A glutamine stands out among the mostly hydrophobic strand residues at this site on Cas2, a CRISPR-associated endoribonuclease from Actinomycetota. The binder is a nanobody, and both chains are numbered sequentially. All structures and outcomes here are computed, and none has been confirmed by experiment.

Target: MSLDDVRRYLIAYDVSDDVRRTRVAKKLESYGDRVQYSVFVVDARPAKILRLRAELTDMINQGTDSILFCDLGTLRERASRSLDVIGQGRPITGHGPAIL

Starting nanobody: QVQLVESGGGMVQPGGSLRLSCAASGFTFGTSFMSWVRRAPGKGPEWVSTILQPLNVINYADSVKGRFTISRDNAKNTLYLQMNSLKPEDTALYYCAAIPQDEHGFHWGQGTQVTVSS

Computed backbone of the complex, before any changes:
Amino acid sequence: MSLDDVRRYLIAYDVSDDVRRTRVAKKLESYGDRVQYSVFVVDARPAKILRLRAELTDMINQGTDSILFCDLGTLRERASRSLDVIGQGRPITGHGPAIL
Amino acid sequence: QVQLVESGGGMVQPGGSLRLSCAASGFTFGTSFMSWVRRAPGKGPEWVSTILQPLNVINYADSVKGRFTISRDNAKNTLYLQMNSLKPEDTALYYCAAIPQDEHGFHWGQGTQVTVSS
């Protein structure tokens, strides 16, 4: 269902020009939250993510700039399994070496 | 100054396994955003996996979830990608990418080629 298809993205950018970089950052702030200098988290349905992708594409110089979209899955799916290894019940070291 | 050097690529049959390494130097490794990105023939870059330790993020593209495992060894400043159950569509040039916590922009390695074919 459309309400259950909100997906979380990490969006990281490499934009060399200061003006374009500021514009990219401001656009991303309107969609989500900054987590590092050039990394944002955006939660949105696929159509809104496609719109964001199109807007960012129009803002960058594709010869020098890059934007990485890391699809972290639906918020419902992600909440049940994906981002918090500790939150999945126990430390991952149960019967073997931890990878963390 | 920043260096990322990938290795471990090669040719493998479908169903096989490879372990990619990315040796990093010239920045603070343990707090950096680190990703594997691949570029298949005739396609643009595709995100594969990300690890960002301060936020406890470890995640994968749906196409590789359950088959690939990202990890890091902070003592060796090395990022890894264990690739199991490889398929022909995994054929690509695999890049290590990093954004140090206090920097703008990516640093990229040269890539390591993975070819999955009979």

That glutamine is target Q36. The site's strands also carry L10, A12, D14, V35, V39, L68, C70 and L72, while Y37 and S38 lie in a loop. The nanobody meets this surface with its framework and its three binding loops, CDR1 to CDR3. Each design changes the template, meaning the best nanobody so far, and is compared with it.

## Design 1: T50K

T50K, in CDR2, is predicted to destabilize the complex. The threonine only grazes target C70. The lysine variant cannot be placed reliably, so a poor fit for a long, charged side chain is only an inference.

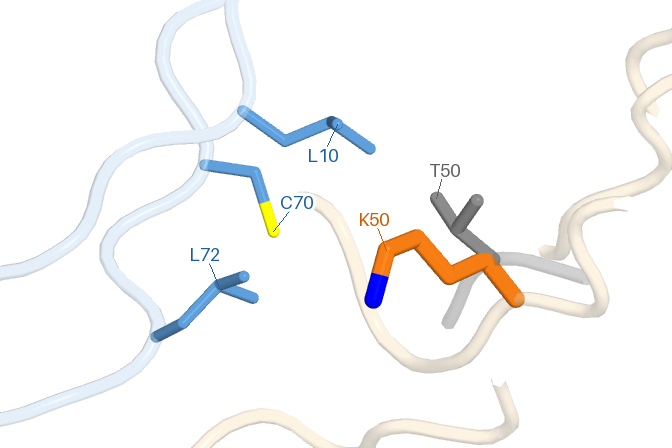
T50K, with the old side chain gray, the new one orange, and target L10, C70 and L72 blue. Only one of the repeated predictions is pictured each time, with dashes for its possible hydrogen bonds; a bond that most other predictions lack is treated as absent in the text.

## Design 2: F106H

In CDR3, F106H gives a predicted loss. The phenylalanine rests against target A12 and D14, and its backbone hydrogen-bonds to D14. The variant's position is too uncertain to show what the more polar histidine does.

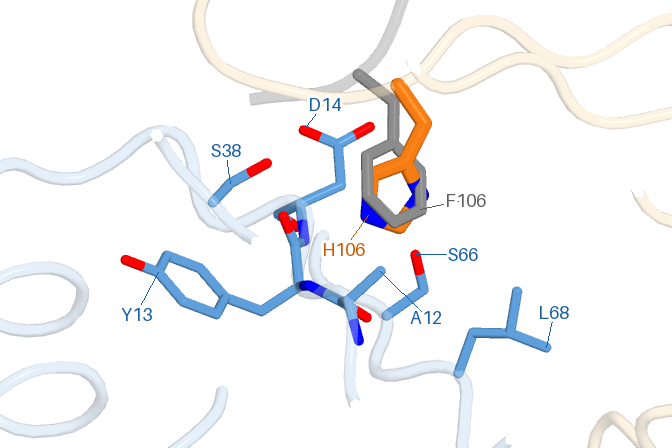
F106H with target A12, Y13, D14 and L68.

## Design 3: F33T

F33T, in CDR1, leaves predicted affinity about the same. The ring's packing against target A12, V39 and L68 gives way to a hydrogen bond with Q36. As the nanobody shifts, its I99 reaches target V39 and its L55 leaves target V35. These exchanges may cancel, and the template stays.

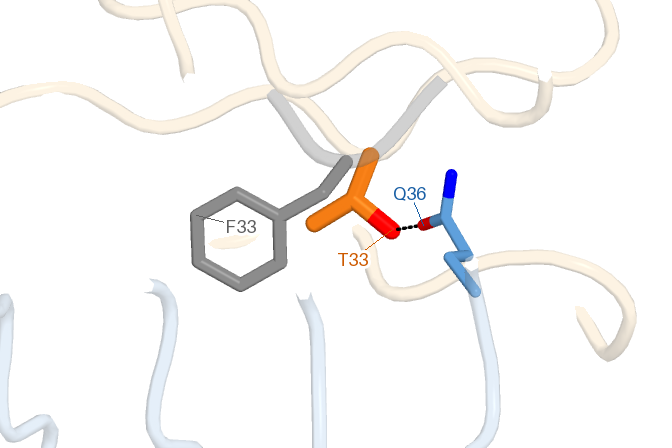
F33T near target Q36, with the old binder overlaid on the new pose.

## Design 4: H104P

The CDR3 change H104P is computed to be neutral. Proline keeps the contact with target Y37 but gives up R21 and the hydrogen bond to S38. Binder F33 and L55 also lose some packing, perhaps offset as F33 reaches target Q36 and the backbone of binder G105 bonds to target S38.

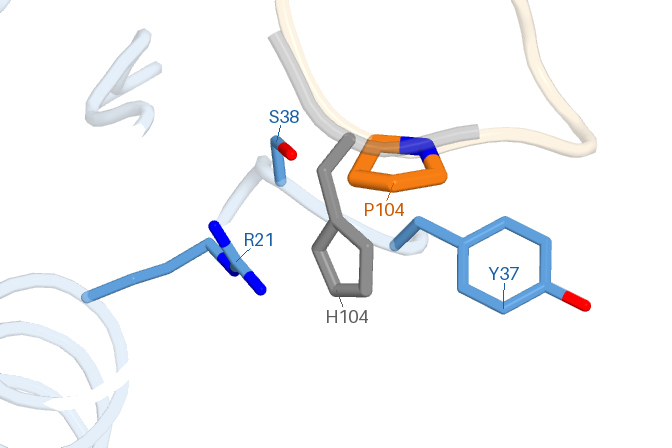
H104P with target R21, Y37 and S38.

## Design 5: T50V and L52Y

With T50V and L52Y together in CDR2, predicted affinity increases. Both old residues make only glancing contact. Now valine sits against target C70, while tyrosine covers target L10, V35 and Q36 and hydrogen-bonds to Q36. A ring with a hydroxyl plausibly suits this mixed surface.

The shifted nanobody also gains backbone hydrogen bonds from P100 to target Q36 and from G105 to target S38, while its H104 leaves target R21. This comparison cannot divide the credit, and both changes enter the template.

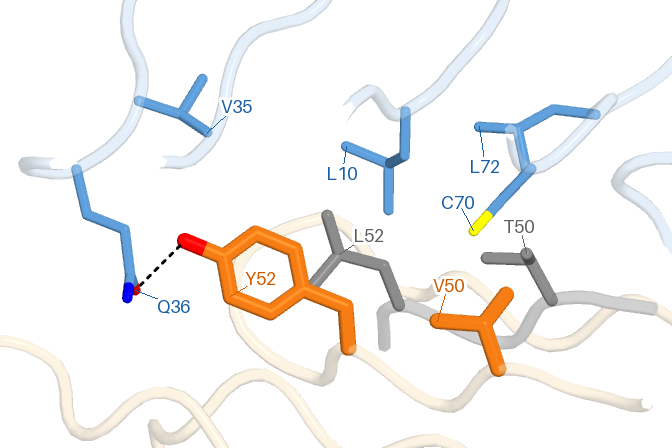
T50V and L52Y with target L10, V35, Q36 and C70.

## Design 6: N59Y

N59Y, in CDR2, makes little predicted difference. Asparagine lies against target L72 and hydrogen-bonds to the backbone of D71 and L72, whereas tyrosine leans on C70. Binder H104 regains target R21, but hydrogen bonds to target S38 and D14 disappear. The template keeps N59.

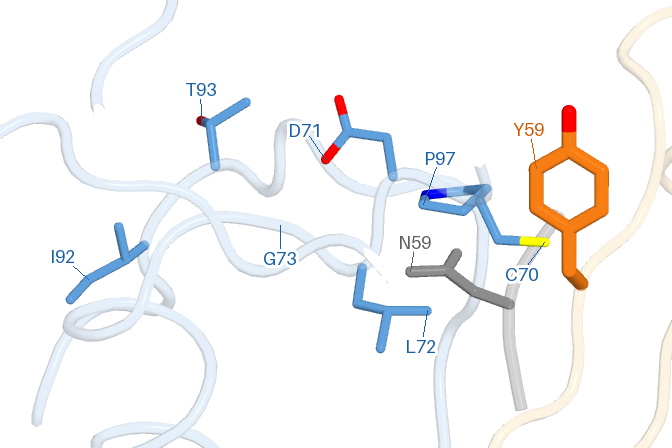
N59Y with target C70, D71, L72 and G73.

## Design 7: F29V

F29V, in CDR1, is predicted to stabilize the complex and is carried forward. Neither side chain contacts the target consistently, so contacts do not explain the gain. An effect on loop shape is one possibility.

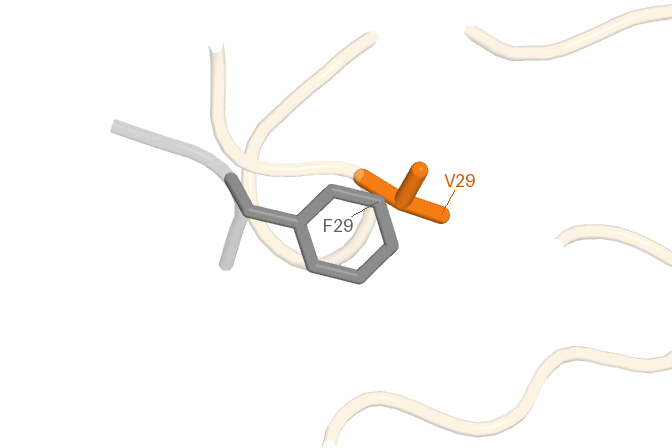
F29V, with no target residue close enough to draw.

## Design 8: L55W

L55W, in CDR2, is computed to be unfavorable. Tryptophan keeps leucine's contact with target V35 and adds V41, and binder Y52 gains a hydrogen bond to the target V35 backbone. The added contacts do not account for the loss, though the bulky ring may force a poorer overall fit.

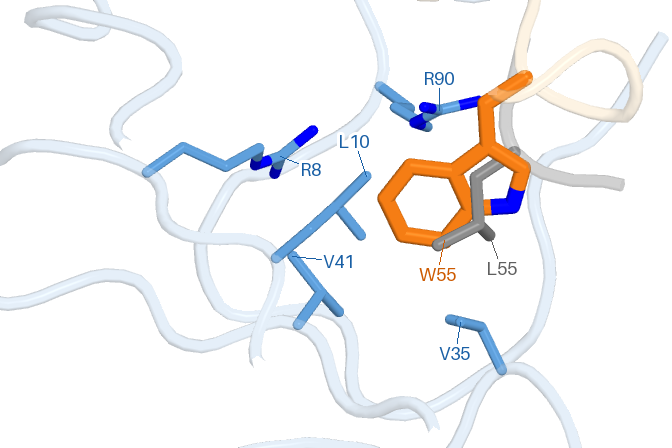
L55W with target L10, V35 and V41.

## Design 9: F106Y

Predicted affinity holds steady with F106Y. In this template, phenylalanine spans target A12, Y13, D14, S66 and L68. Tyrosine retains only D14, including the backbone hydrogen bond. The nanobody moves, trading some contact with target C70 and L72 for new packing at L10, L83 and V85, which may compensate. F106 stays.

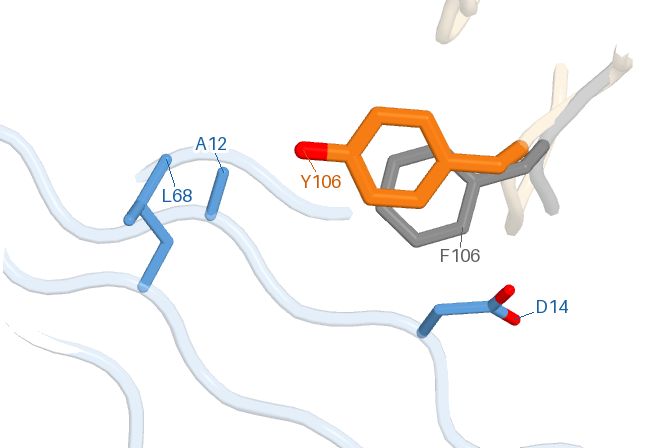
F106Y with target A12, D14 and L68, the old binder overlaid on the new pose.

## Design 10: V50T

Reversing an earlier change with V50T brings a predicted loss. Both residues contact target C70, but the nanobody shifts and its F106 loses target S66. Threonine resembles valine with a hydroxyl replacing a methyl, so this isolated change suggests that a nonpolar side chain suits the position.

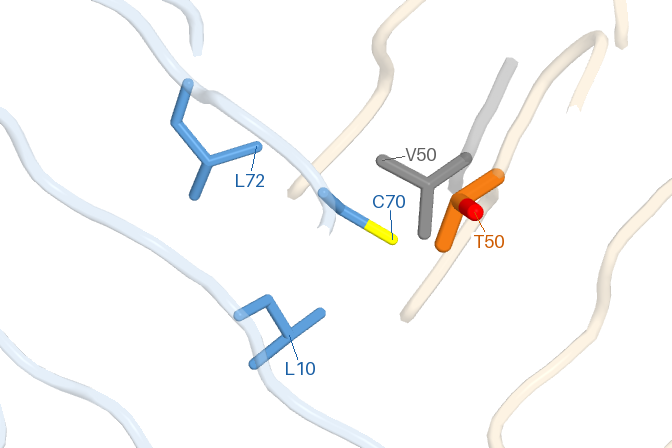
V50T with target L10, C70 and L72.

## Design 11: V50W and Y52W

Together, V50W and Y52W are predicted to destabilize the complex greatly. Binder W50 meets target L72 and I92 instead of C70. Binder W52 still hydrogen-bonds to target Q36 but lacks tyrosine's packing. Binder F33 also loses target A12 and V39, and framework W47 loses target C70. Excess bulk is a plausible cause, though neither change can be blamed alone.

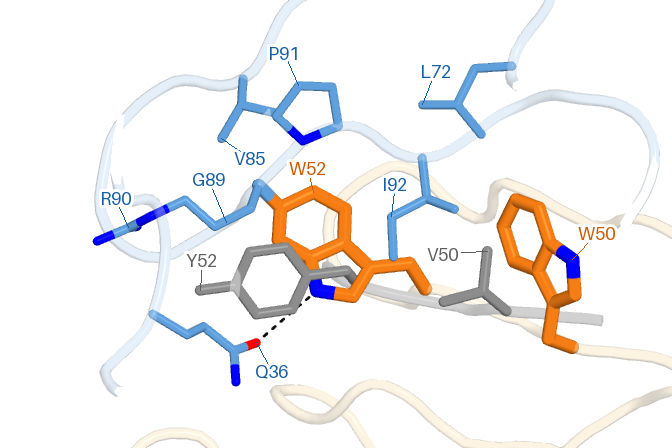
V50W and Y52W with target Q36, L72 and I92.

## Design 12: H104Y and G105R

The CDR3 pair H104Y and G105R yields neither a predicted gain nor a loss. Tyrosine keeps the backbone hydrogen bond to target S38 but drops Y37. Arginine forms a salt bridge with target D14, which glycine only skims. The cost of taking charges out of water may offset that bridge, and neither change is kept.

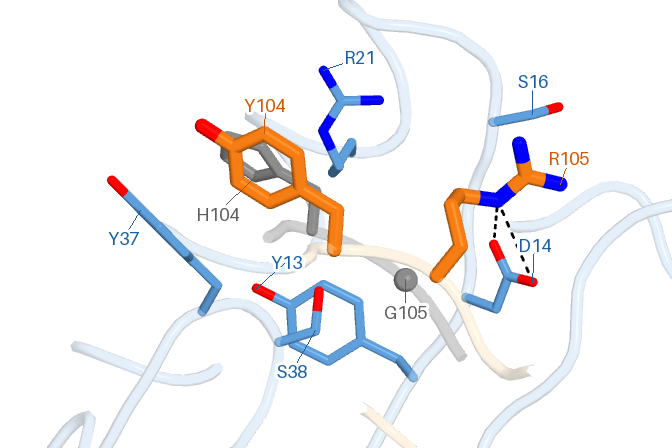
H104Y and G105R with target D14, Y37 and S38.

## Design 13: F33L and H104P

With F33L and H104P, predicted affinity decreases. Phenylalanine reaches target L10, A12, V39, L68 and C70, while leucine reaches only V39. Proline stays against target Y37 but loses the backbone hydrogen bond to S38. The earlier neutral result for H104P points toward F33L, although it comes from a different template.

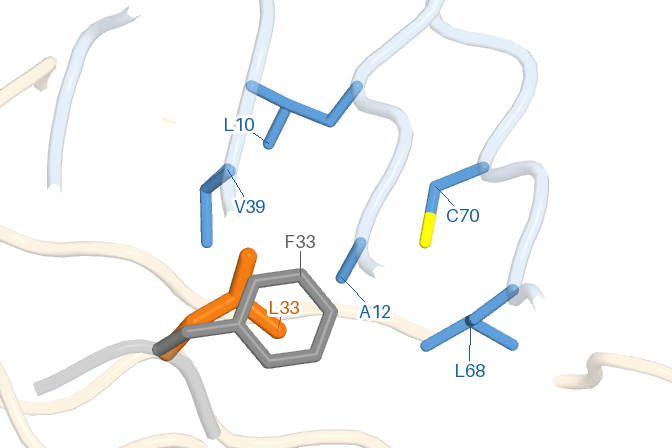
F33L with target L10, A12, V39, L68 and C70.

## Design 14: F106H

On the current template, F106H is again computed to be unfavorable. Histidine keeps its hold on target D14 and adds a hydrogen bond there, but leaves A12, Y13, S66 and L68. Binder F33 and W47 also lose target C70. Tyrosine sheds similar contacts without a penalty, so histidine's smaller, more polar ring or less compensation elsewhere may make the difference.

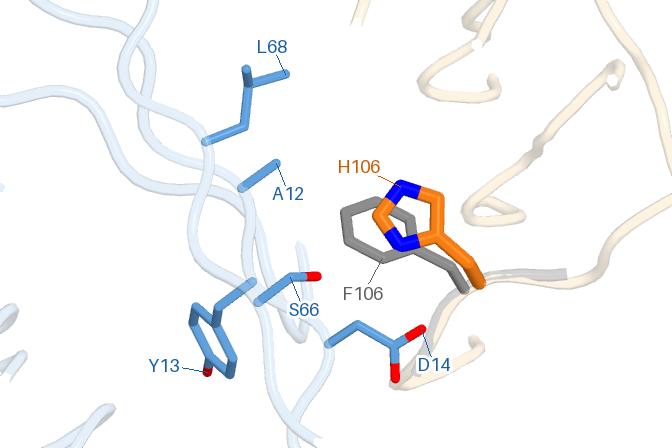
F106H with target A12, Y13, D14, S66 and L68.

## Design 15: N56K and D102M

Combining N56K in CDR2 with D102M in CDR3 leaves predicted affinity essentially unchanged. Binder position 56 has no lasting contact with either side chain. Methionine settles against target Y37, which aspartate only brushes, but the pair is not adopted.

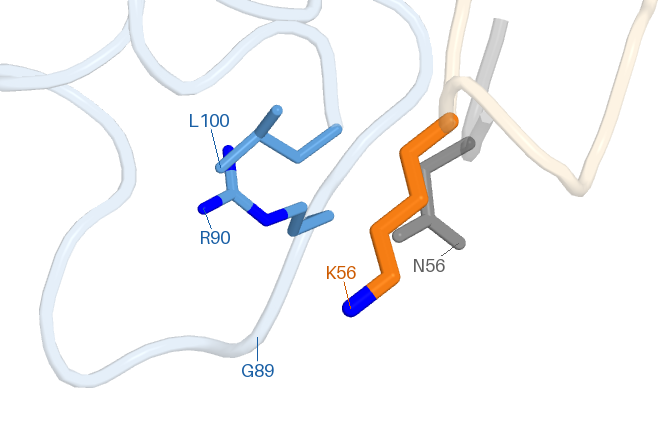
N56K with target G89, R90 and L100.

## Design 16: Y52R

Y52R produces a large predicted loss. It removes the ring that covers target L10, V35 and Q36, and the variant has no dependable placement. Arginine can form hydrogen bonds too, but a flexible, charged chain probably suits this largely hydrophobic patch poorly.

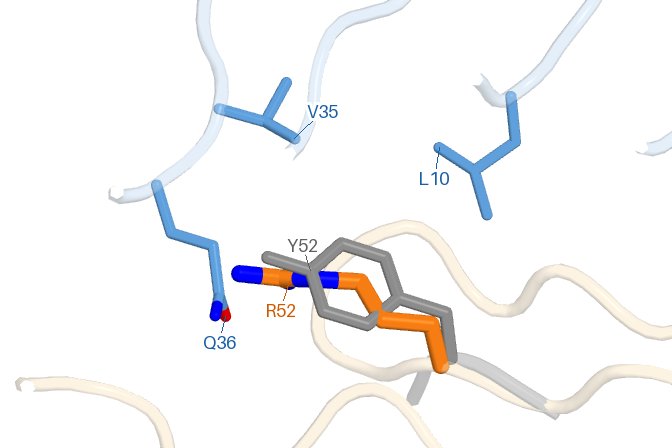
Y52R with target L10, V35 and Q36, the variant overlaid on the earlier design's pose.

## Design 17: I58M

I58M, in CDR2, is computed to be favorable and joins the template. Isoleucine makes no persistent contact, and methionine only just reaches R81 in a target helix. The nanobody shifts, but so faint a contact does not explain the gain.

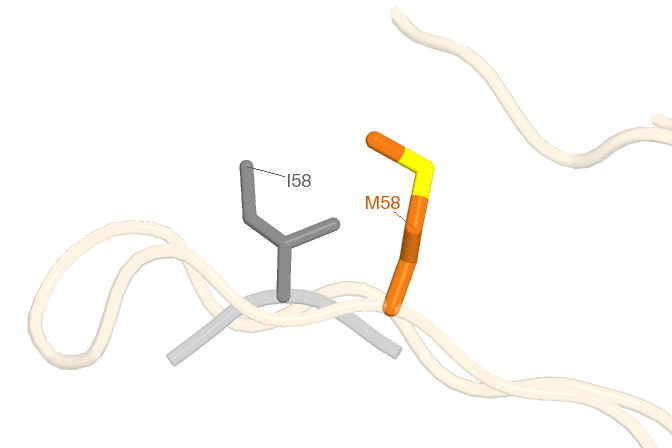
I58M, with no target residue close enough to draw.

## Design 18: L55I

L55I is predicted to be neutral. Leucine's packing against target V35 becomes light contact with L10, V35 and V41. Set beside L55W, this suggests that the position tolerates a new shape better than added bulk. The template retains leucine.

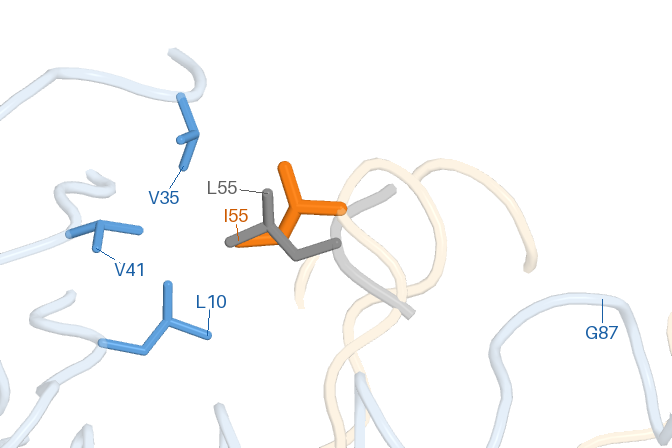
L55I with target L10, V35 and V41.

## Design 19: F33V

With F33V, predicted affinity decreases sharply. Valine keeps target V39 but loses L10, A12, L68 and C70. Although binder H104 gains target R21, framework V37 loses target L68, and framework W47 loses target C70 and D71. The similarly small threonine is tolerated in the starting nanobody, so reliance on the ring may have developed with the template, or threonine's hydrogen bond may compensate in a way valine cannot.

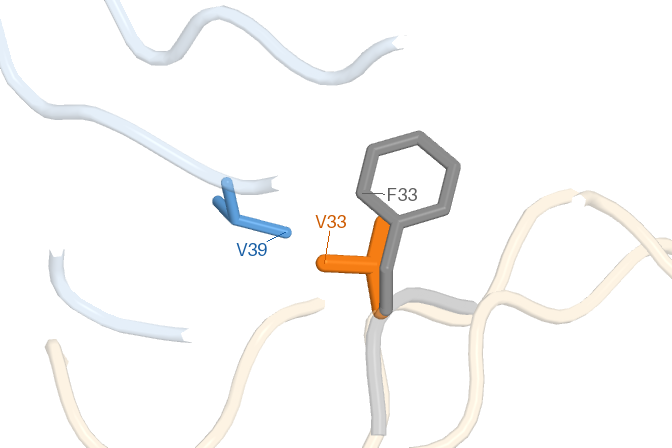
F33V near target V39, with the old binder overlaid on the new pose.

## What the target wants

The best design is design 17, which carries F29V, T50V, L52Y and I58M. It shows a large predicted gain over the start, with moderate confidence in its modelled interface.

Final nanobody: QVQLVESGGGMVQPGGSLRLSCAASGFTVGTSFMSWVRRAPGKGPEWVSVIYQPLNVMNYADSVKGRFTISRDNAKNTLYLQMNSLKPEDTALYYCAAIPQDEHGFHWGQGTQVTVSS

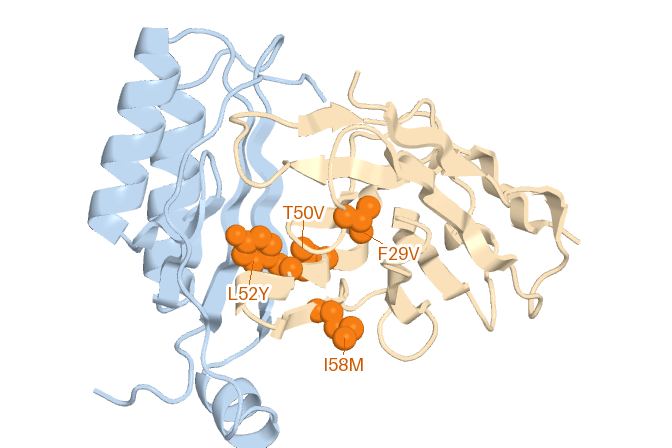
The final complex, with the target pale blue, the binder pale orange and side chains that differ from the start as orange spheres.

The predictions favor aromatic rings spread across the target's strands. Binder F33 covers the hydrophobic patch from target L10 and A12 to L68 and C70. Binder Y52 combines packing against target L10 and V35 with a hydrogen bond to Q36. Binder F106 lies around target A12 and D14, and tyrosine is an acceptable substitute.

Around these rings, the predictions favor a small nonpolar valine at binder position 50 and a medium aliphatic side chain at 55, with framework W47 resting against target L68, C70 and D71. Hydrogen bonds link the CDR3 backbone to target D14, Q36 and S38, and binder N59 to the target backbone, though positions 59 and 104 tolerate other side chains. Binder V29 and M58 are favored for reasons the contacts leave open.

In the binder, the predictions argue against lysine at 50, arginine at 52, tryptophan at 55 or at 50 and 52 together, histidine at 106, and a smaller aliphatic side chain at 33 in the later templates.